Side-chain changes in a nanobody against a methylated-DNA–protein-cysteine methyltransferase

The nanobody covered a patch of helices and adjoining loops, where aromatic and small nonpolar side chains lay among arginines and acidic residues. This surface belonged to the methylated-DNA–[protein]-cysteine S-methyltransferase of Armatimonadota, or possibly one domain of it. All structures and all effects on binding were computed, and none was measured.

Target sequence: MDELWELVKKIPRGRVAAYGALGAALSRPVSGYLVGRMMANCPPDVPWWRVVDRHGKMVVAKRDPVAAETQRRRLENEKTEMADEDTVSPSAFIDPDLL

Starting nanobody sequence: EVQLVESGGGLVQPGGSLRLSCAASGGTFSINLMGWFRQAPGKEREFVAAIDLLIDYTAYADSVKGRFTISADNSKNTAYLQMNSLKPEDTAVYYCAKFRGVGNYDWGQGTLVTVSS

Here is the predicted structure of the unmutated complex.
Amino acid sequence: MDELWELVKKIPRGRVAAYGALGAALSRPVSGYLVGRMMANCPPDVPWWRVVDRHGKMVVAKRDPVAAETQRRRLENEKTEMADEDTVSPSAFIDPDLL
Amino acid sequence: EVQLVESGGGLVQPGGSLRLSCAASGGTFSINLMGWFRQAPGKEREFVAAIDLLIDYTAYADSVKGRFTISADNSKNTAYLQMNSLKPEDTAVYYCAKFRGVGNYDWGQGTLVTVSS
């Protein structure tokens, strides 16, 4: 729990990390699916919008379109490189193991 | 947990104005995404407006653009919805909402707005 939040807080502005990569980087690795479930209880100071799937998709859109729009706008505000309107560019990804 | 209390609803003639308030208390007010939704009798709740205070961004439903303005005052932990040029179609119970996580919102009790001659 606290380890995941500290790792996500280290993702720089304009960069993103994949759920699976975050899960693999924990001292006790977990699946990207479990990371996604944990993120639903994300503390206010954790930049949840910098976490996307491995294809750069904002998968929250299926459950919460308002959150998905918020995520897109916050990434745009950080000048995160996009491959298209709804897809984060591979160039914006960071490896959480290097954080 | 955040507690939300809406106020400012009432009866107003077409073309009139109302200002709704949503006072937030309790919990940590650190995720600055607030919204207004409305529900007319027999209809599903629909999005009206949202404000993202982290990036100073506002969004509106097409049906209210140009007539409604969402704002917030952090010193009072309060969000507002200024509703101008009101139409009978705006009649609904208006709900304030605060984002806590994907699929998790705090909701207020609602305040009734009636636009009628």

Residues were numbered sequentially along each chain, without an antibody numbering scheme. In the starting model, the binder's CDR2 lay against target W49 and the helical residues R73, R74 and N77. CDR1 touched target T70, and CDR3 covered target W48, V60, R63, D64 and A67. Each variant was made from the baseline, meaning the best design up to that point, and was compared with it.

Variant 1. The change N104K, in CDR3, was predicted to be harmless, with no gain in binding. The binder's N104 had only grazed target A40. The longer lysine formed hydrogen bonds to the backbone of A40 and to target N41. Polar contacts made by a flexible side chain often pay little, because the chain loses freedom and both partners give up water, and that may have been the case here. The baseline kept N104.

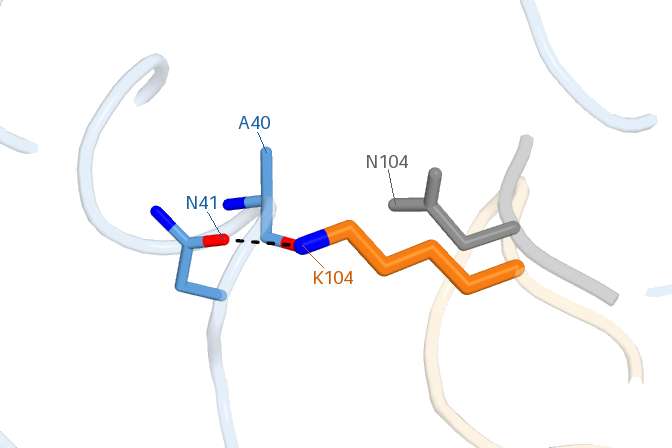
The N104K change beside target A40 and N41, with the old side chain in gray, the new one in orange and the target's residues in blue. Only one of the repeated predictions is pictured each time, with dashes for its possible hydrogen bonds; the text goes by what most predictions agree on, which may be fewer bonds.

Variant 2. With I31M in CDR1, the nanobody was predicted to bind about as well as the baseline. The binder's I31 had no consistent contact with the target, and methionine, which is unbranched and reaches farther, just brushed target P44 and R74. The position appeared to lie at the rim of the interface, where exchanging one nonpolar side chain for another mattered little. The change was not carried forward.

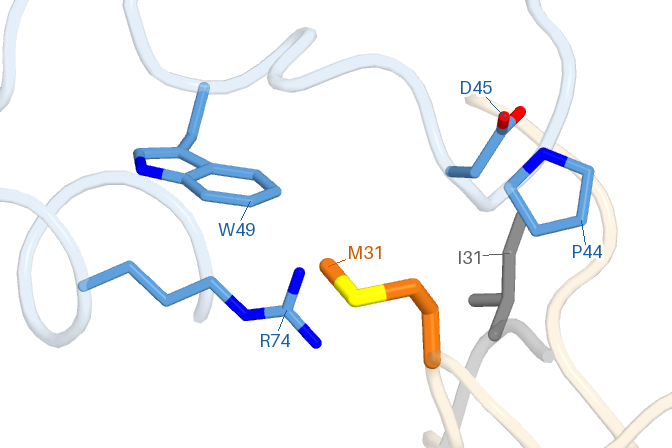
Binder change I31M, shown with target P44, D45, W49 and R74.

Variant 3. G103D, in CDR3, was predicted to be harmful. The binder's G103 had made a hydrogen bond to target D64 through its backbone, and aspartate kept that bond, so no lost contact accounted for the result. One plausible cost was a new negative charge close to the carboxylate of D64. Another was the loss of glycine's freedom to adopt backbone angles that are difficult for other residues. This variant could not separate the two, and G103 stayed.

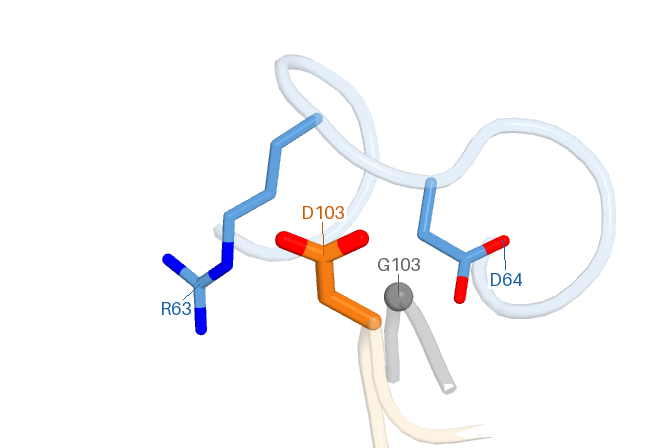
Binder change G103D, shown with target R63 and D64.

Variant 4. The CDR3 variant Y105F was predicted to bind far worse. In the baseline, the binder's Y105 rested against target D64 and formed a hydrogen bond to it. With phenylalanine, the nanobody could no longer be placed reliably on the target, so there were no new contacts to inspect. Phenylalanine retains the ring and lacks only the hydroxyl, which suggested that a hydrogen-bond donor facing the acidic D64 was important. The change was dropped.

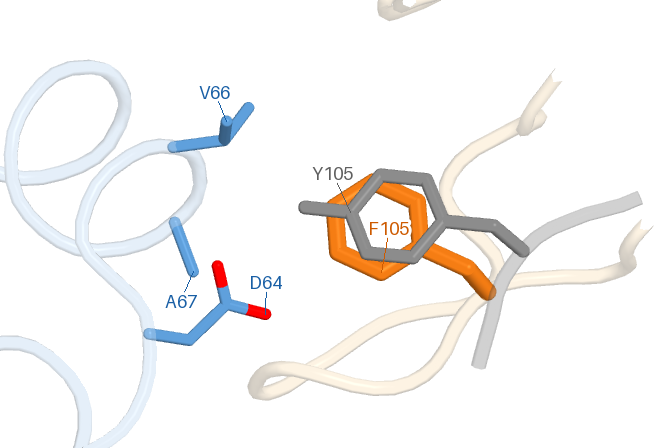
Binder change Y105F, shown with target D64, V66 and A67.

Variant 5. Y57F, in CDR2, was predicted to be very harmful. The binder's Y57 had lain against target R73, and the phenylalanine variant yielded no trustworthy model of the complex. The contacts did not explain this. Tyrosine showed no hydrogen bond to the target in this baseline, and phenylalanine should have been able to offer the arginine a similar flat face. The baseline retained Y57.

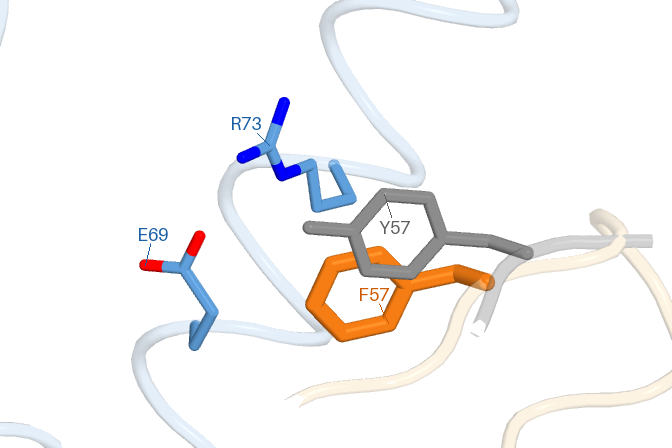
Binder change Y57F, shown with target E69 and R73.

Variant 6. Predicted binding was much worse with Y105L in CDR3. Where the binder's tyrosine had both touched target D64 and bonded to it, leucine left the complex without a dependable arrangement. Leucine is shorter, has no ring and offers a carboxylate nothing to bond with. Together with Y105F, the result implied that nonpolar bulk alone was not enough at this position. The change was set aside.

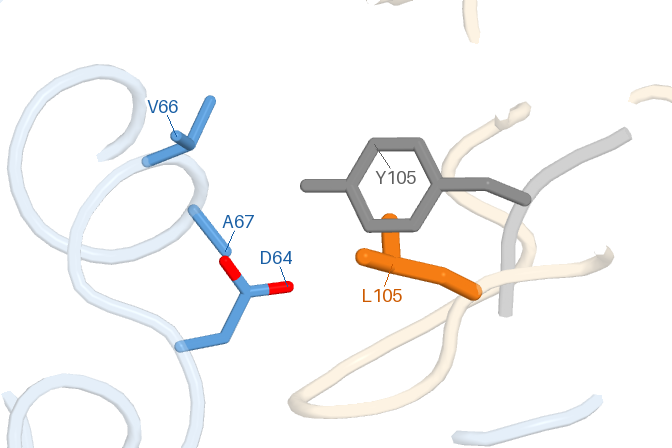
Binder change Y105L, shown with target D64, V66 and A67.

Variant 7. I31Y, in CDR1, left predicted binding essentially unchanged. Unlike the binder's original isoleucine, tyrosine settled against target P44, D45 and W49, and its backbone formed a hydrogen bond to target R74. An aromatic ring is a reasonable partner for proline and tryptophan, but the added contacts brought no evident benefit. As with methionine, position 31 seemed to accept a different side chain without strengthening the interface. I31 remained in the baseline.

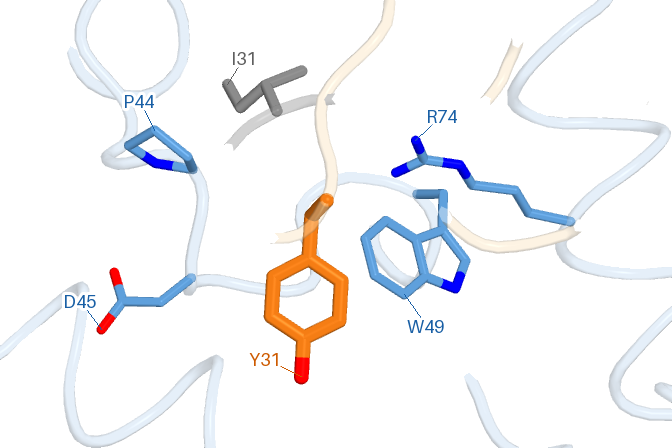
Binder change I31Y, shown with target P44, D45, W49 and R74.

Variant 8. The nanobody carrying L33P in CDR1 was predicted to bind worse. Proline touched target T70, as the binder's L33 had done. New hydrogen bonds also appeared nearby, from the backbone of binder I31 to target R74 and from binder N32 to target W48 and R74. These gains did not explain the decline. Proline restricts the backbone, lacks an amide hydrogen and is smaller than leucine, so it may have strained the end of CDR1 or covered T70 less well. The baseline kept L33.

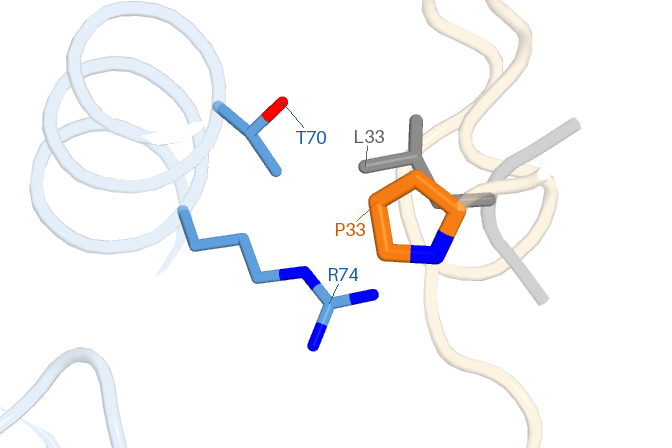
Binder change L33P, shown with target T70 and R74.

Variant 9. I55N, in CDR2, was predicted to do great harm to binding. The binder's I55 had nestled against R73, R74 and N77 on the target helix, whereas the asparagine variant had no well-defined position on the target. Although these target residues end in charged or polar groups, the arginines have long hydrocarbon stems on which a nonpolar side chain can rest. Isoleucine probably used that surface in a way that a small polar amide could not. The change was not kept.

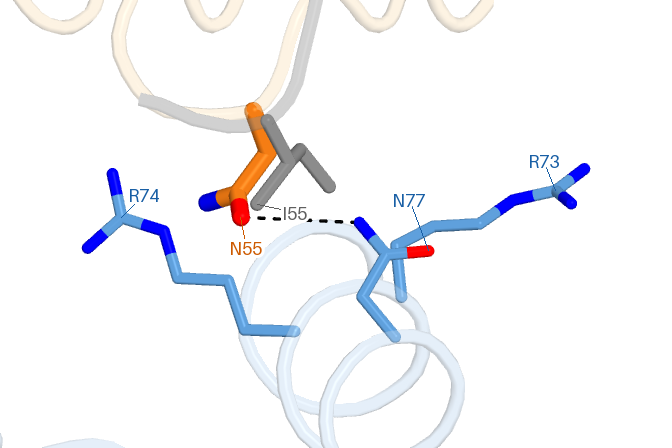
Binder change I55N, shown with target R73, R74 and N77.

Variant 10. G101S, in CDR3, was predicted to be helpful. The binder's G101 had made only glancing contact with target A40 and D64. Serine sat against A40 and formed a hydrogen bond to its backbone. A short side chain has little freedom to lose on binding, and this one apparently filled a small gap while supplying a polar partner for the target's main chain. Lysine at position 104 had bonded to the same residue's backbone without benefit, so the snug fit may have mattered as much as the bond. G101S became part of the baseline.

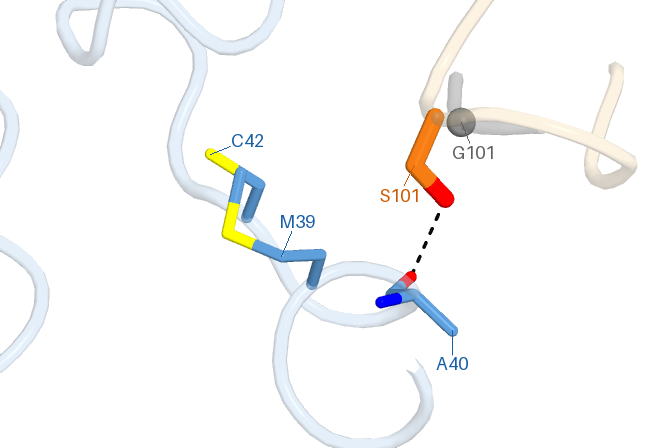
Binder change G101S, shown with target M39, A40 and C42.

Variant 11. Y105N, made in CDR3 of the new baseline, was predicted to bind far worse. The binder's Y105 had supplied a hydrogen bond and a contact surface for target D64, and with asparagine no credible bound arrangement emerged. Asparagine can donate a hydrogen bond, but it is much shorter than tyrosine and has no ring. It seemed that a donor had to be held at the proper distance, probably by a side chain large enough to lie against the target as well. The change was discarded.

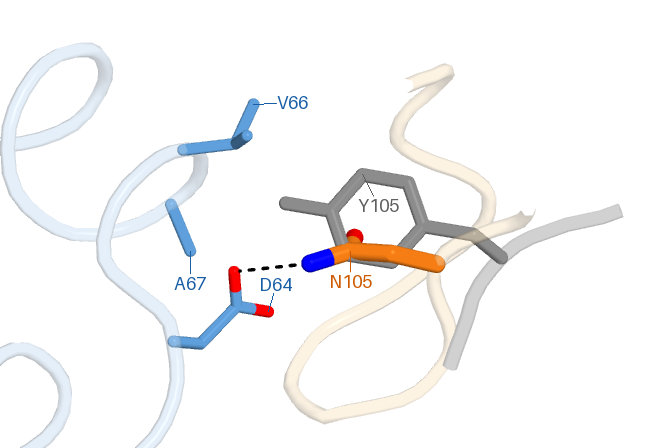
Binder change Y105N, shown with target D64, V66 and A67.

Variant 12. With Y105W in CDR3, the nanobody was predicted to bind better. Tryptophan preserved the hydrogen bond and the close contact that the binder's tyrosine had made with target D64, and it also reached target V66. Its indole combines an NH donor with a broad nonpolar face, suiting an aspartate that lies near a valine. This fitted the whole series at position 105: phenylalanine and leucine lacked a side-chain donor, asparagine lacked size, and tyrosine and tryptophan had both. Y105W joined G101S in the baseline.

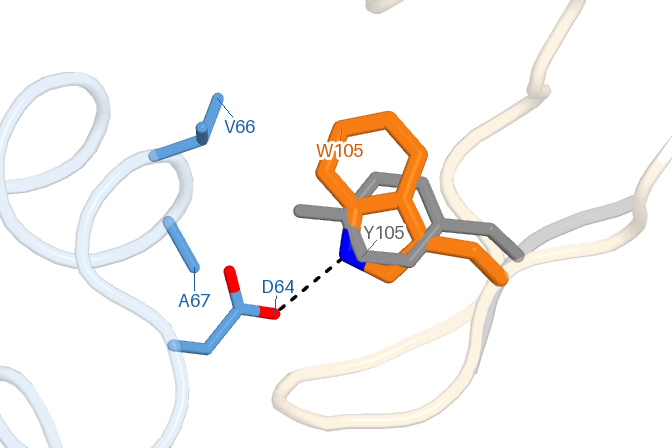
Binder change Y105W, shown with target D64, V66 and A67.

Variant 13. The CDR2 change D52N was predicted to be severely harmful. The binder's D52 had formed a salt bridge with target R74, and the asparagine variant could not be positioned on the target with any certainty. Asparagine has nearly the same size and shape as aspartate but carries no charge. The comparison therefore pointed to the negative charge as the feature that mattered opposite R74. D52 was retained.

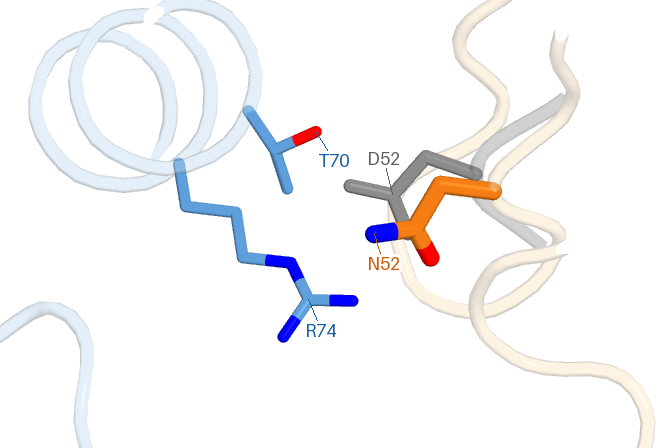
Binder change D52N, with the variant laid onto the earlier design's pose, shown with target T70 and R74.

Variant 14. D52Q, at the same CDR2 position, was predicted to bind much worse than the baseline. Glutamine could not reproduce the salt bridge from the binder's aspartate to target R74, and the modelled complex was again unreliable. Its extra length and its ability to form hydrogen bonds evidently did not compensate. The results for both neutral amides were consistent with a need for an acid here, although glutamate was not tried. The baseline did not change.

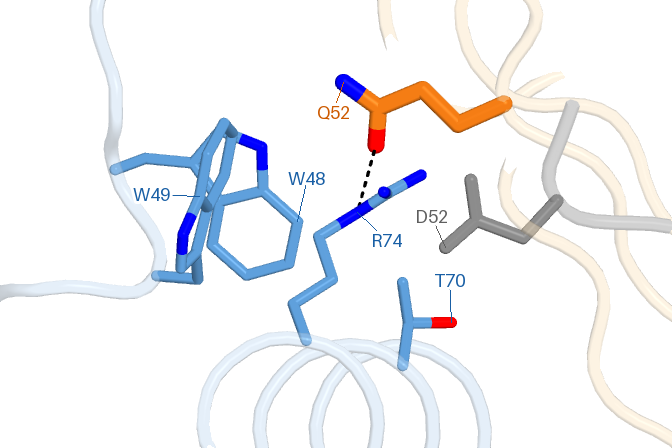
Binder change D52Q, shown with target W48, W49, T70 and R74.

Variant 15. Y57L, in CDR2, was predicted to be harmless but no improvement. In the current baseline, the binder's Y57 both leaned on target R73 and formed a hydrogen bond to it. Leucine kept the packing and lost the bond, while the backbone of binder T58 gained a hydrogen bond to R73. Elsewhere, binder S101 lost its packing against target A40. The new backbone bond may have offset these losses. Neither the ring nor the hydroxyl appeared essential in this setting, which left the large penalty for Y57F, tested on an earlier baseline, unexplained. Y57 stayed.

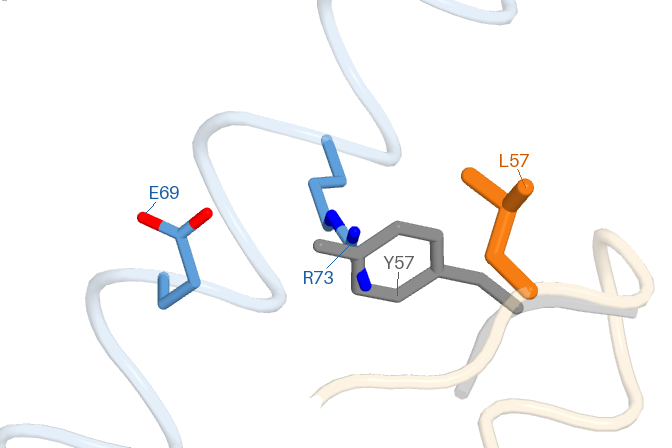
Binder change Y57L, shown with target E69 and R73.

Variant 16. V102A, in CDR3, made no appreciable difference to predicted binding. The binder's V102 had fitted against target W48, V60 and A67, and the smaller alanine reached only V60. Binder W105 also lost its packing against target D64. The contacts alone did not explain why these losses cost so little, though binder F99, which also covered W48 and A67, may have been sufficient there. The change was not adopted.

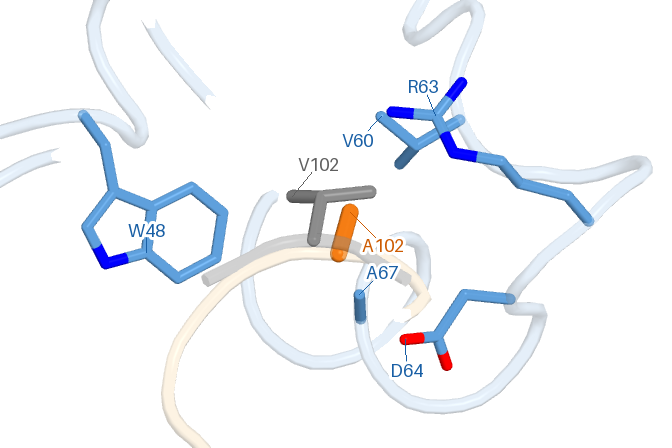
Binder change V102A, shown with target W48, V60, R63, D64 and A67.

The best design overall was variant 12, which carried G101S and Y105W. It was predicted to bind far better than the starting nanobody, and each change had been helpful when added as a single step. In its model, the binder's framework residues F37 and F47 also lay against target V66. Confidence in the predicted interface was moderate.

Final nanobody sequence: EVQLVESGGGLVQPGGSLRLSCAASGGTFSINLMGWFRQAPGKEREFVAAIDLLIDYTAYADSVKGRFTISADNSKNTAYLQMNSLKPEDTAVYYCAKFRSVGNWDWGQGTLVTVSS

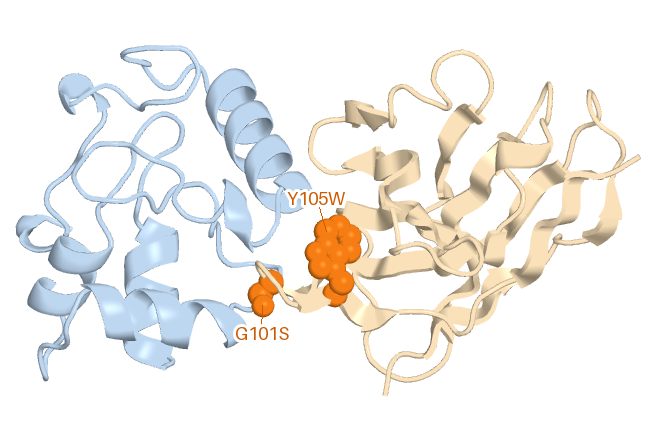
The whole final complex, with the target in pale blue, the binder in pale orange and the side chains that differ from the start as orange spheres.

Taken together, the predictions favored a binder that held this target at two charged residues, R74 and D64. Opposite R74, they favored aspartate at binder position 52, with a nonpolar isoleucine at 55 lying along target R73, R74 and N77. Opposite D64, they favored a large aromatic hydrogen-bond donor at binder position 105, preferably tryptophan, which also covered target V66. Glycine was preferred to aspartate at 103, and serine at 101 provided a close fit to target A40. Binder L54 and F99 covered target W49 and W48, respectively, but were never varied.

Binder positions 31, 102 and 104 tolerated the changes tried without predicted gain, so added contacts alone were a poor guide. Position 57 accepted tyrosine or leucine, but phenylalanine was strongly disfavored for unclear reasons. The predictions also argued against neutral amides at 52, asparagine at 55, proline at 33, an acid at 103, and any side chain at 105 that was short or unable to donate a hydrogen bond.